Side-chain edits to a nanobody against NblA

The site on NblA, a cyanobacterial phycobilisome degradation protein, posed a problem of mixed chemistry. Its mostly helical surface placed leucine, methionine and phenylalanine beside glutamines and charged residues, so a binder had to cover nonpolar groups without leaving buried polar ones short of partners.

Target sequence: MILIRDLVQKVLQAGYLSLEAEEQLRNLLQTKYDSEDLNAFMNLQQAAMSGFVKQQSREIRVKSQ

Starting nanobody: QVQLVETGGGLVQPGGSLRLSCTASGFTIRDNYMRWVRQAPGKGLEWLSGIFPLLDATTYADSVKGRFTISRDNAKNTLYLQMNSLQPDDTAVYFCAAMVAPRDSPPGGPKLTDYWGQGTQVTVSS

Predicted structure:
């Protein structure tokens, strides 16, 4: 089982959040995670929102929710 | 200026339901981590639920899972907490809170400011 912190580290290093990684993160957030994993996820969220990490899902998204 | 205003609290009988609302101004709830926290009389803060803009992910404390539902209406800039099957030990002041990042935050770590509403009282009693 990969931890959220480990997956976030790989995504931050790559600068790219794939659809596969998004699904893994979505699933991991439904399990029990600690404050270190929460902090890691918040760092990824900030990086994606600021554009430092590119999101595959945003590249193909055609309408807003 | 950032502001969070909770409404919808009140007195309800055991087994009842309430929906809390939290209207935000000065920032967009779509882009920020939002959460509900409560404080029962004489007790510390208890995190209840959160909603993340990334992935639109929702999370819940075990104490409220299955009974409470967090949601938001981005068009109204409003966060909600639907509370069902309320019991006396749910009596508390309920707070809406946001972790808001400054624009143009650099990579390598968030500079987040934590904002809280004034709270709304929920009392569950017969």
């Amino acid at each position: 089982m990969i931890l959220i912190r480990d997956l976030v580290q790989k995504v931050l290093q790559a600068g790219y959040l794939s659809l596969e990684a998004e699904e893994q993160l979505r699933n991991l957030l439904q399990t029990k995670y600690d404050s270190e994993d929460l902090n890691a996820f918040m760092n990824l969220q900030q990086a994606a929102m600021s554009g430092f990490v590119k999101q595959q899902s945003r590249e193909i998204r055609v309408k807003s929710q | 200026q950032v502001q969070l205003v909770e409404t919808g609290g009140g007195l309800v009988q055991p087994g009842g339901s309430l929906r809390l609302s939290c209207t935000a101004s000065g920032f967009t709830i779509r882009d920020n981590y939002m959460r509900w926290v409560r404080q029962a009389p004489g007790k510390g803060l208890e995190w209840l639920s959160g909603i993340f803009p990334l992935l639109d992910a929702t999370t819940y404390a075990d104490s409220v899972k299955g009974r409470f539902t967090i949601s938001r209406d981005n068009a109204k800039n409003t966060l909600y907490l639907q509370m069902n099957s309320l019991q006396p030990d749910d009596t508390a002041v309920y707070f809406c809170a946001a972790m808001v990042a400054p624009r143009d935050s650099p990579p390598g770590g968030p500079k987040l400011t934590d904002y809280w509403g004034q709270g709304t009282q929920v009392t569950v009693s017969s």

All structures were computed, and each edit's effect was judged from the predicted interface, with nothing measured. Each trial modified the current lead, initially the starting nanobody, and was compared with it. Numbering ran sequentially along each chain, not by an antibody scheme.

Trial 1. With D31->I in CDR1 and P53->V and D56->G in CDR2, the binder was predicted to grip the target about as well as before. I31 only grazed target M49, which D31 had rested against, and position 56 remained without a stable contact. V53 replaced proline's packing on target Q45 with a backbone hydrogen bond, while binder N32 and F52 also engaged Q45. These rearrangements brought no net benefit, and the edits were dropped.

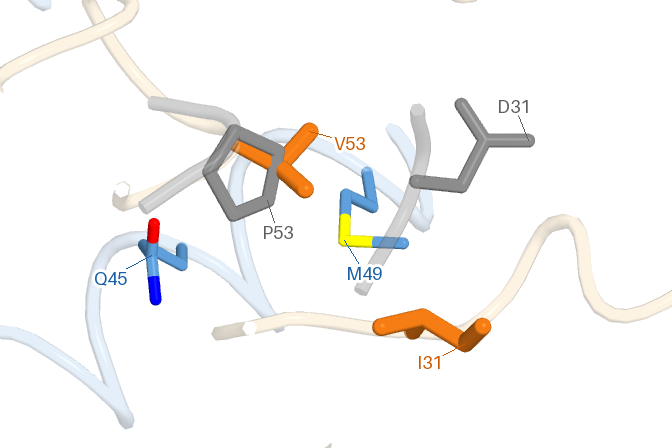
P53->V and D31->I with target Q45 and M49, showing old side chains in gray, new ones in orange and target residues in blue. Only one of the repeated predictions is pictured each time, with dashes for its possible hydrogen bonds; some don't hold up in repeat predictions, and the text doesn't count them.

Trial 2. D31->S, L54->V and L112->V likely made the nanobody a looser binder. The original residues had touched target M49 (D31), F41, L44 and Q45 (L54), and M42 (L112). The variant could not be placed reliably and was discarded. Shortening two leucines may have cost nonpolar contact, although no edit was isolated.

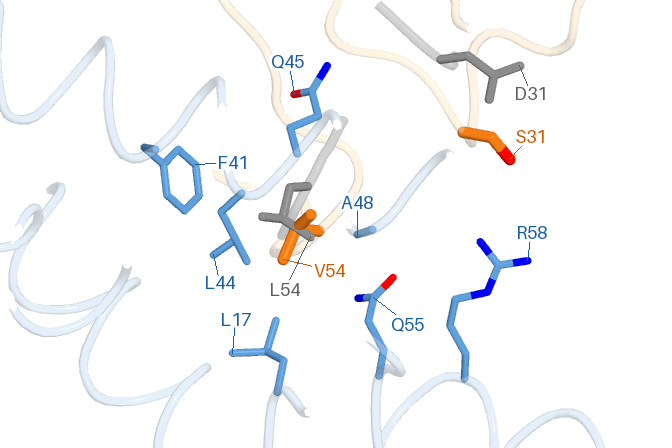
L54->V and D31->S with target residues including F41, L44 and Q45.

Trial 3. When D31->I was introduced alone, predicted binding stayed about the same. Aspartate and isoleucine both lay against target M49, suggesting that this contact was indifferent to charge. D31 was retained.

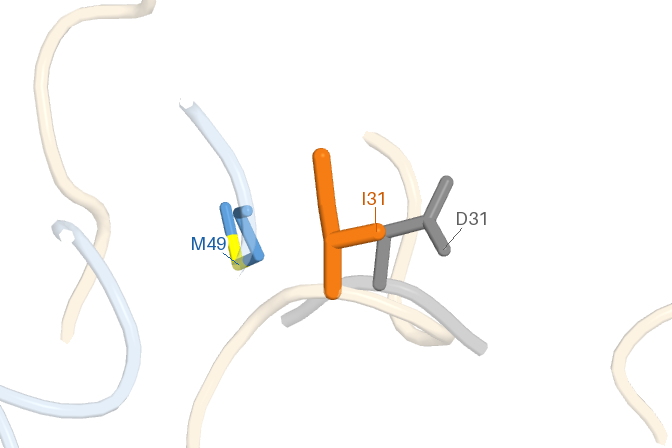
D31->I with target M49.

Trial 4. The variant carrying F52->I, M99->K and P107->I behaved as a compromised binder in the model. Binder F52 had covered target L38, F41 and M42, while in CDR3, M99 had met target M42 and P107 the target's own F52. No dependable pose emerged, and the edits were rejected. Losing an aromatic ring or bringing a charge to a nonpolar patch could each have contributed.

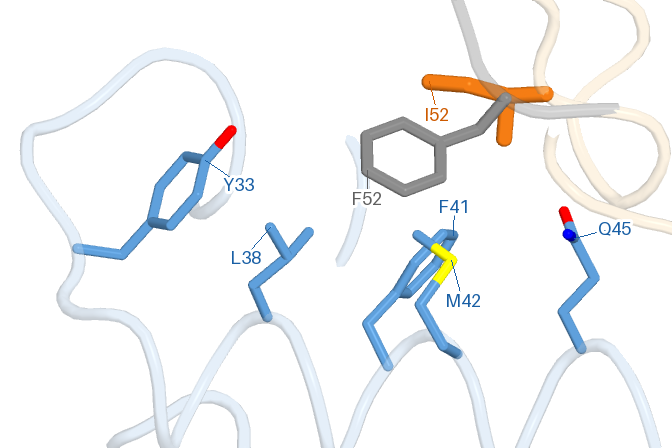
F52->I with target residues including L38, F41 and M42.

Trial 5. There was reason to expect that Y33->F, L55->T and L112->N made binding weaker. Binder Y33 and L112 had both contacted target M42, and L55 had sat among target E22, L25, R26 and F41. The variant's placement was uncertain, and it was set aside. Exchanging two leucines for smaller, polar residues plausibly eroded packing, though the lost tyrosine hydroxyl could also have mattered.

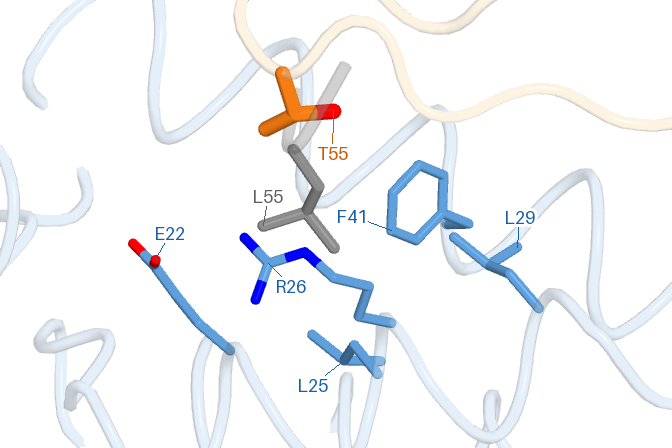
L55->T laid onto the earlier design's pose, with target E22, L25, R26, L29 and F41.

Trial 6. The Y33->R variant underperformed the current lead in predicted binding. In CDR1, tyrosine had leaned on target M42, whereas arginine left no clear binding arrangement. An aromatic ring probably suited the methionine's nonpolar, polarizable side chain better than a charged group did, and Y33 stayed.

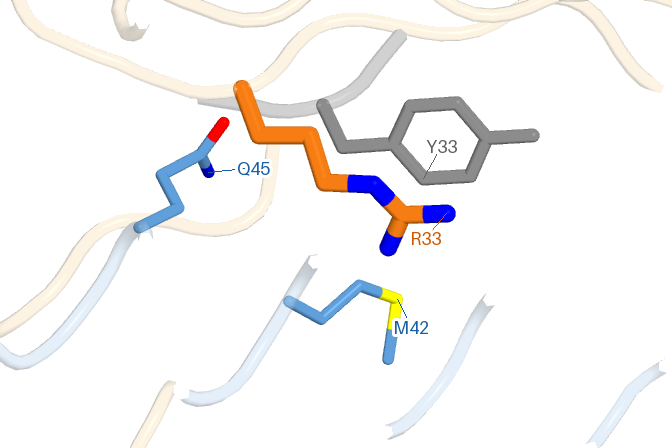
Y33->R with target M42 and Q45.

Trial 7. With A57->L in CDR2, the binder was predicted to grip the target better. Alanine had scarcely reached target L29, but leucine packed against both L29 and R26. Binder D31 also gained a backbone hydrogen bond to target Q45. The longer side chain apparently filled space beside a leucine and the hydrocarbon portion of an arginine. This variant became the current lead.

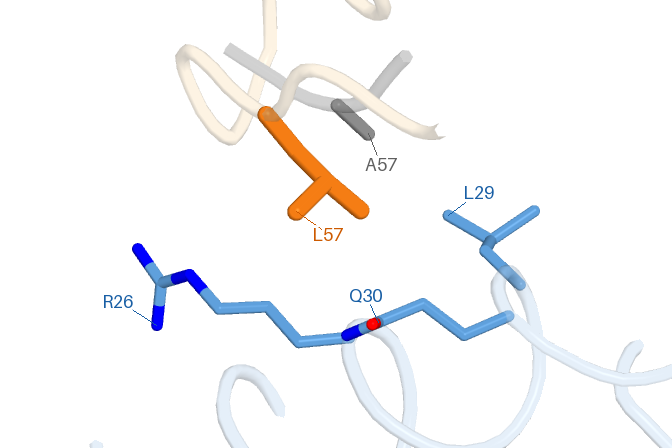
A57->L with target R26, L29 and Q30.

Trial 8. M99->L likely made the binder neither tighter nor looser. In the current lead, this CDR3 methionine rested on target L38, and leucine did the same, although binder L55 lost contact with target L25. A similarly sized nonpolar residue seemed an adequate substitute, but M99 was kept.

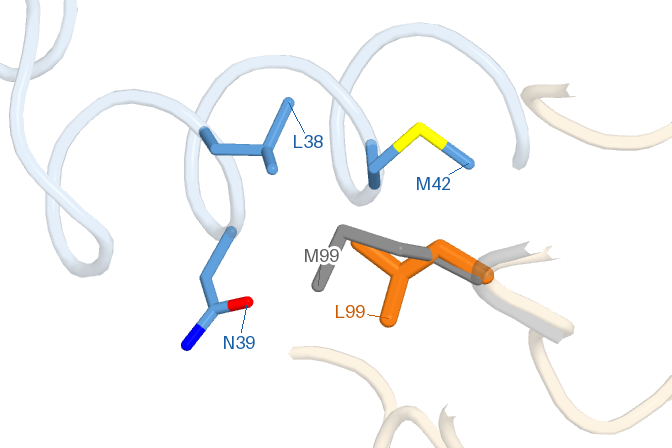
M99->L with target L38, N39 and M42.

Trial 9. When L55->R was introduced into CDR2, predicted binding weakened sharply. Leucine had nestled among target E22, L25, R26 and F41, with a backbone hydrogen bond to R26. The arginine variant had no trustworthy pose and was dropped. Despite the nearby glutamate, a long cation may have fitted poorly beside target R26 and its nonpolar neighbors.

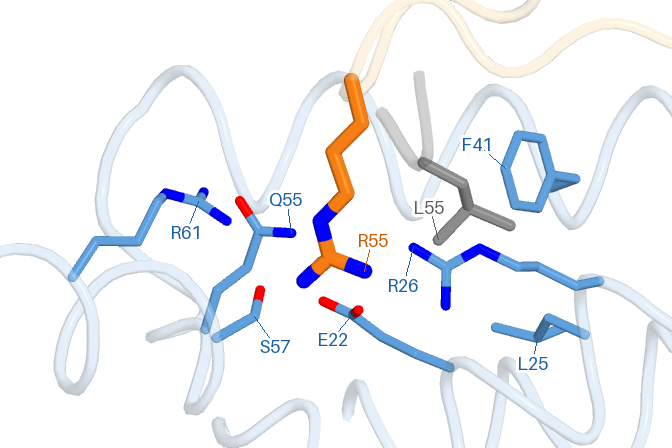
L55->R laid onto the earlier design's pose, with target residues including E22, L25, R26 and F41.

Trial 10. Variant G108->L behaved as an improved binder in the model. The CDR3 glycine had only brushed target N43, whereas leucine reached target L12 and F52. Adding a side chain presumably buried more of this nonpolar patch. The edit joined A57->L in the current lead.

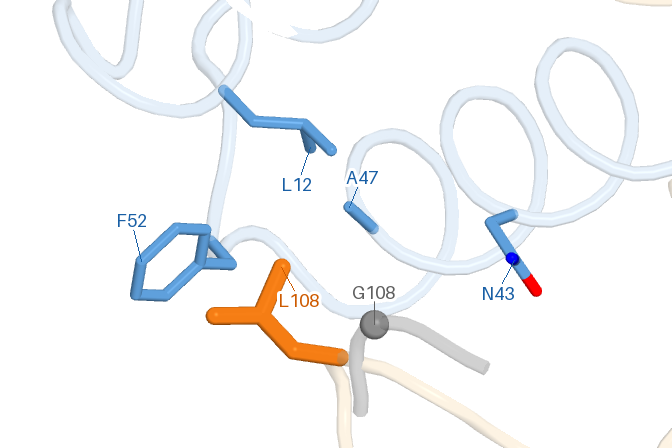
G108->L with target L12, N43, A47 and F52.

Trial 11. There was reason to expect that D31->T, Y33->P and L108->D made binding much weaker. T31 kept the contact with target M49 and added a backbone hydrogen bond to Q45, while P33 touched target F41 and Q45 as well as M42. However, D108 lost leucine's hold on target L12 and F52, and binder F52, P53 and L57 each gave up contact elsewhere. Aspartate's mismatch with the nonpolar patch was a plausible cause, but proline could also have strained CDR1. None was adopted.

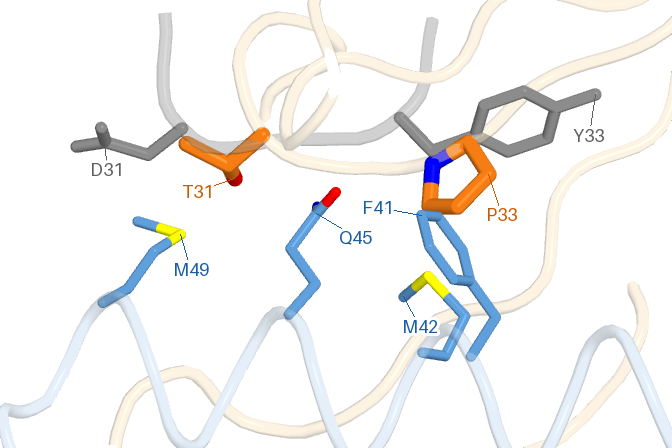
Y33->P and D31->T with target F41, M42, Q45 and M49.

Trial 12. The N32->L variant fell far short of the current lead in predicted binding. Both residues merely skimmed target Q45 from CDR1, so local contacts did not explain the decline. Elsewhere, binder F52 parted from target L29 and binder L57 from target Q30, perhaps reflecting a shift in CDR2. The variant was discarded.

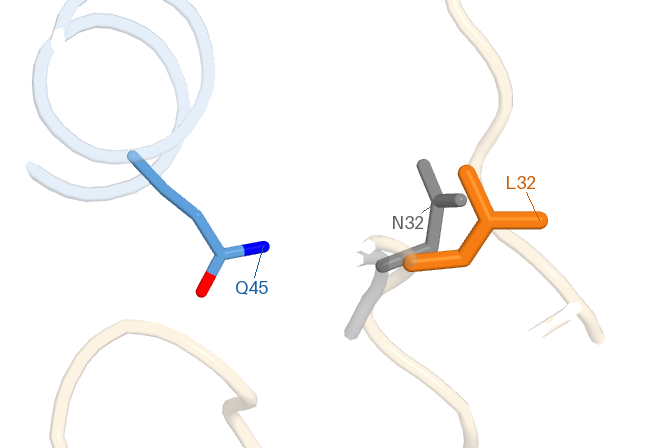
N32->L with target Q45.

Trial 13. With D56->G, the binder was predicted to grip the target far worse. D56 had made no persistent target contact, yet the variant could not be positioned with confidence. Glycine may have loosened CDR2, although any such effect depended on context, since trial 1 had tolerated it alongside other edits. D56 remained.

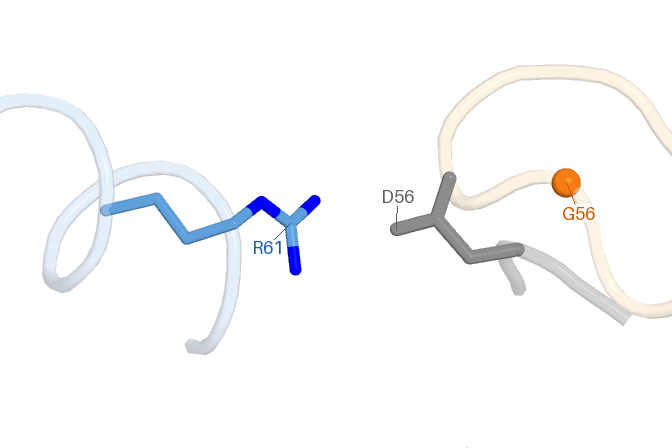
D56->G laid onto the earlier design's pose, with target R61.

Trial 14. R30->S likely left binding neither tighter nor looser. Neither residue held a stable contact with the target from this CDR1 position, consistent with the neutral result. The current lead kept R30.

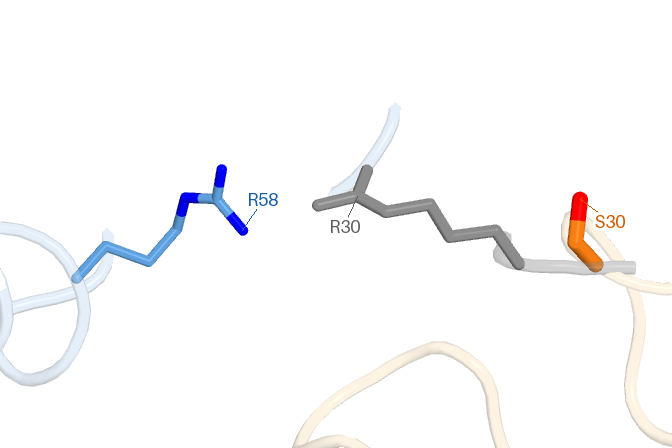
R30->S with target R58.

Trial 15. When L55->Y was introduced, computed binding weakened greatly. Leucine's seat among target E22, L25, R26 and F41 gave way to an unresolved pose, and the edit was rejected. Together with the arginine and threonine variants, this suggested a need for leucine's particular size and nonpolar character, though threonine had not been tested alone.

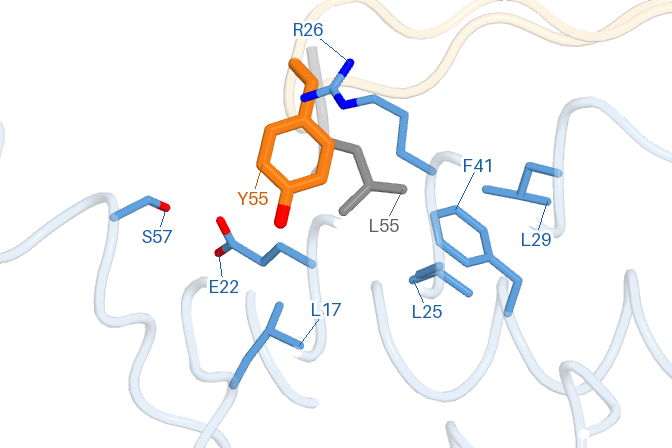
L55->Y with target residues including E22, L25, R26 and F41.

Trial 16. The variant combining D31->I, N32->L and P53->V behaved as a greatly improved binder in the model. Where N32 had hardly met target Q45, L32 packed against M42 and Q45 and formed a backbone hydrogen bond to Q45. V53 traded proline's packing on target Q45 for a backbone hydrogen bond and contact with M49, which I31 now only grazed. Binder R30 gained a hydrogen bond to target Q46 and contact with M49, while binder L54 left target L17, F41 and L44 for A48. Because N32->L alone had been harmful and the other edits had appeared in neutral variants, the gain probably arose from cooperative repacking of CDR1 and CDR2. All three entered the current lead.

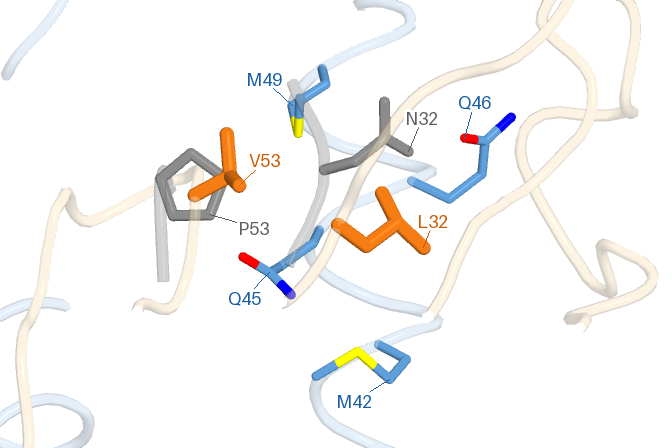
N32->L and P53->V with target M42, Q45, Q46 and M49.

Trial 17. There was reason to expect that L57->F made binding weaker. Phenylalanine preserved leucine's contacts with target R26 and L29 and added Q30, so the contacts alone did not explain the loss. The rigid ring may have been too bulky where alanine had been too small. L57 was retained.

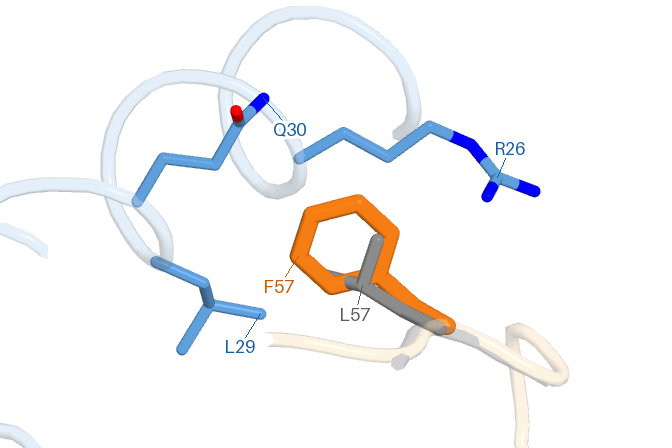
L57->F with target R26, L29 and Q30.

The best design came from trial 16 and carried D31->I, N32->L, P53->V, A57->L and G108->L. Its interface was confidently modelled, and its predicted binding was far better than that of the starting nanobody.

Final sequence: QVQLVETGGGLVQPGGSLRLSCTASGFTIRILYMRWVRQAPGKGLEWLSGIFVLLDLTTYADSVKGRFTISRDNAKNTLYLQMNSLQPDDTAVYFCAAMVAPRDSPPLGPKLTDYWGQGTQVTVSS

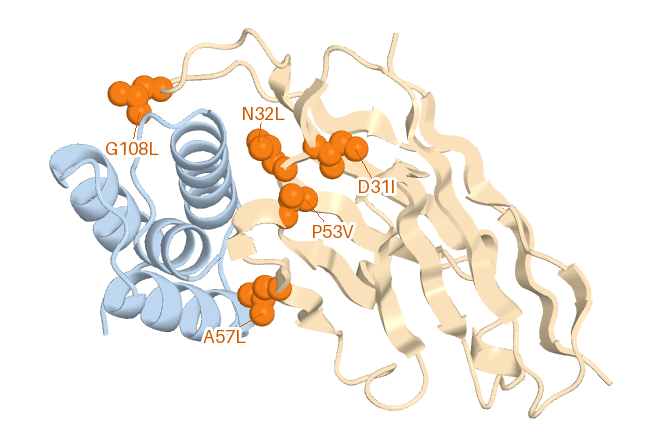
The whole final complex, with the target in pale blue, the binder in pale orange and side chains that differ from the start as orange spheres.

Overall, the predictions favored nonpolar side chains of fitting size, with backbone hydrogen bonds serving target R26, Q45 and Q46. Around target M42, they favored aromatic residues at binder positions 33 and 52, supported by L112 and methionine or leucine at 99, although F52 and L112 were edited only in combinations. Leucine was preferred at binder positions 55 and 57, beside target R26, and at 108, against target L12 and F52. Binder L32, V53 and L54 gathered around target Q45, with L32 helping only in the company of I31 and V53. The predictions argued against arginine at binder positions 33 and 55, aromatic bulk at 55 and 57, glycine at 56 in the improved background and, less certainly, charge at 99 or 108.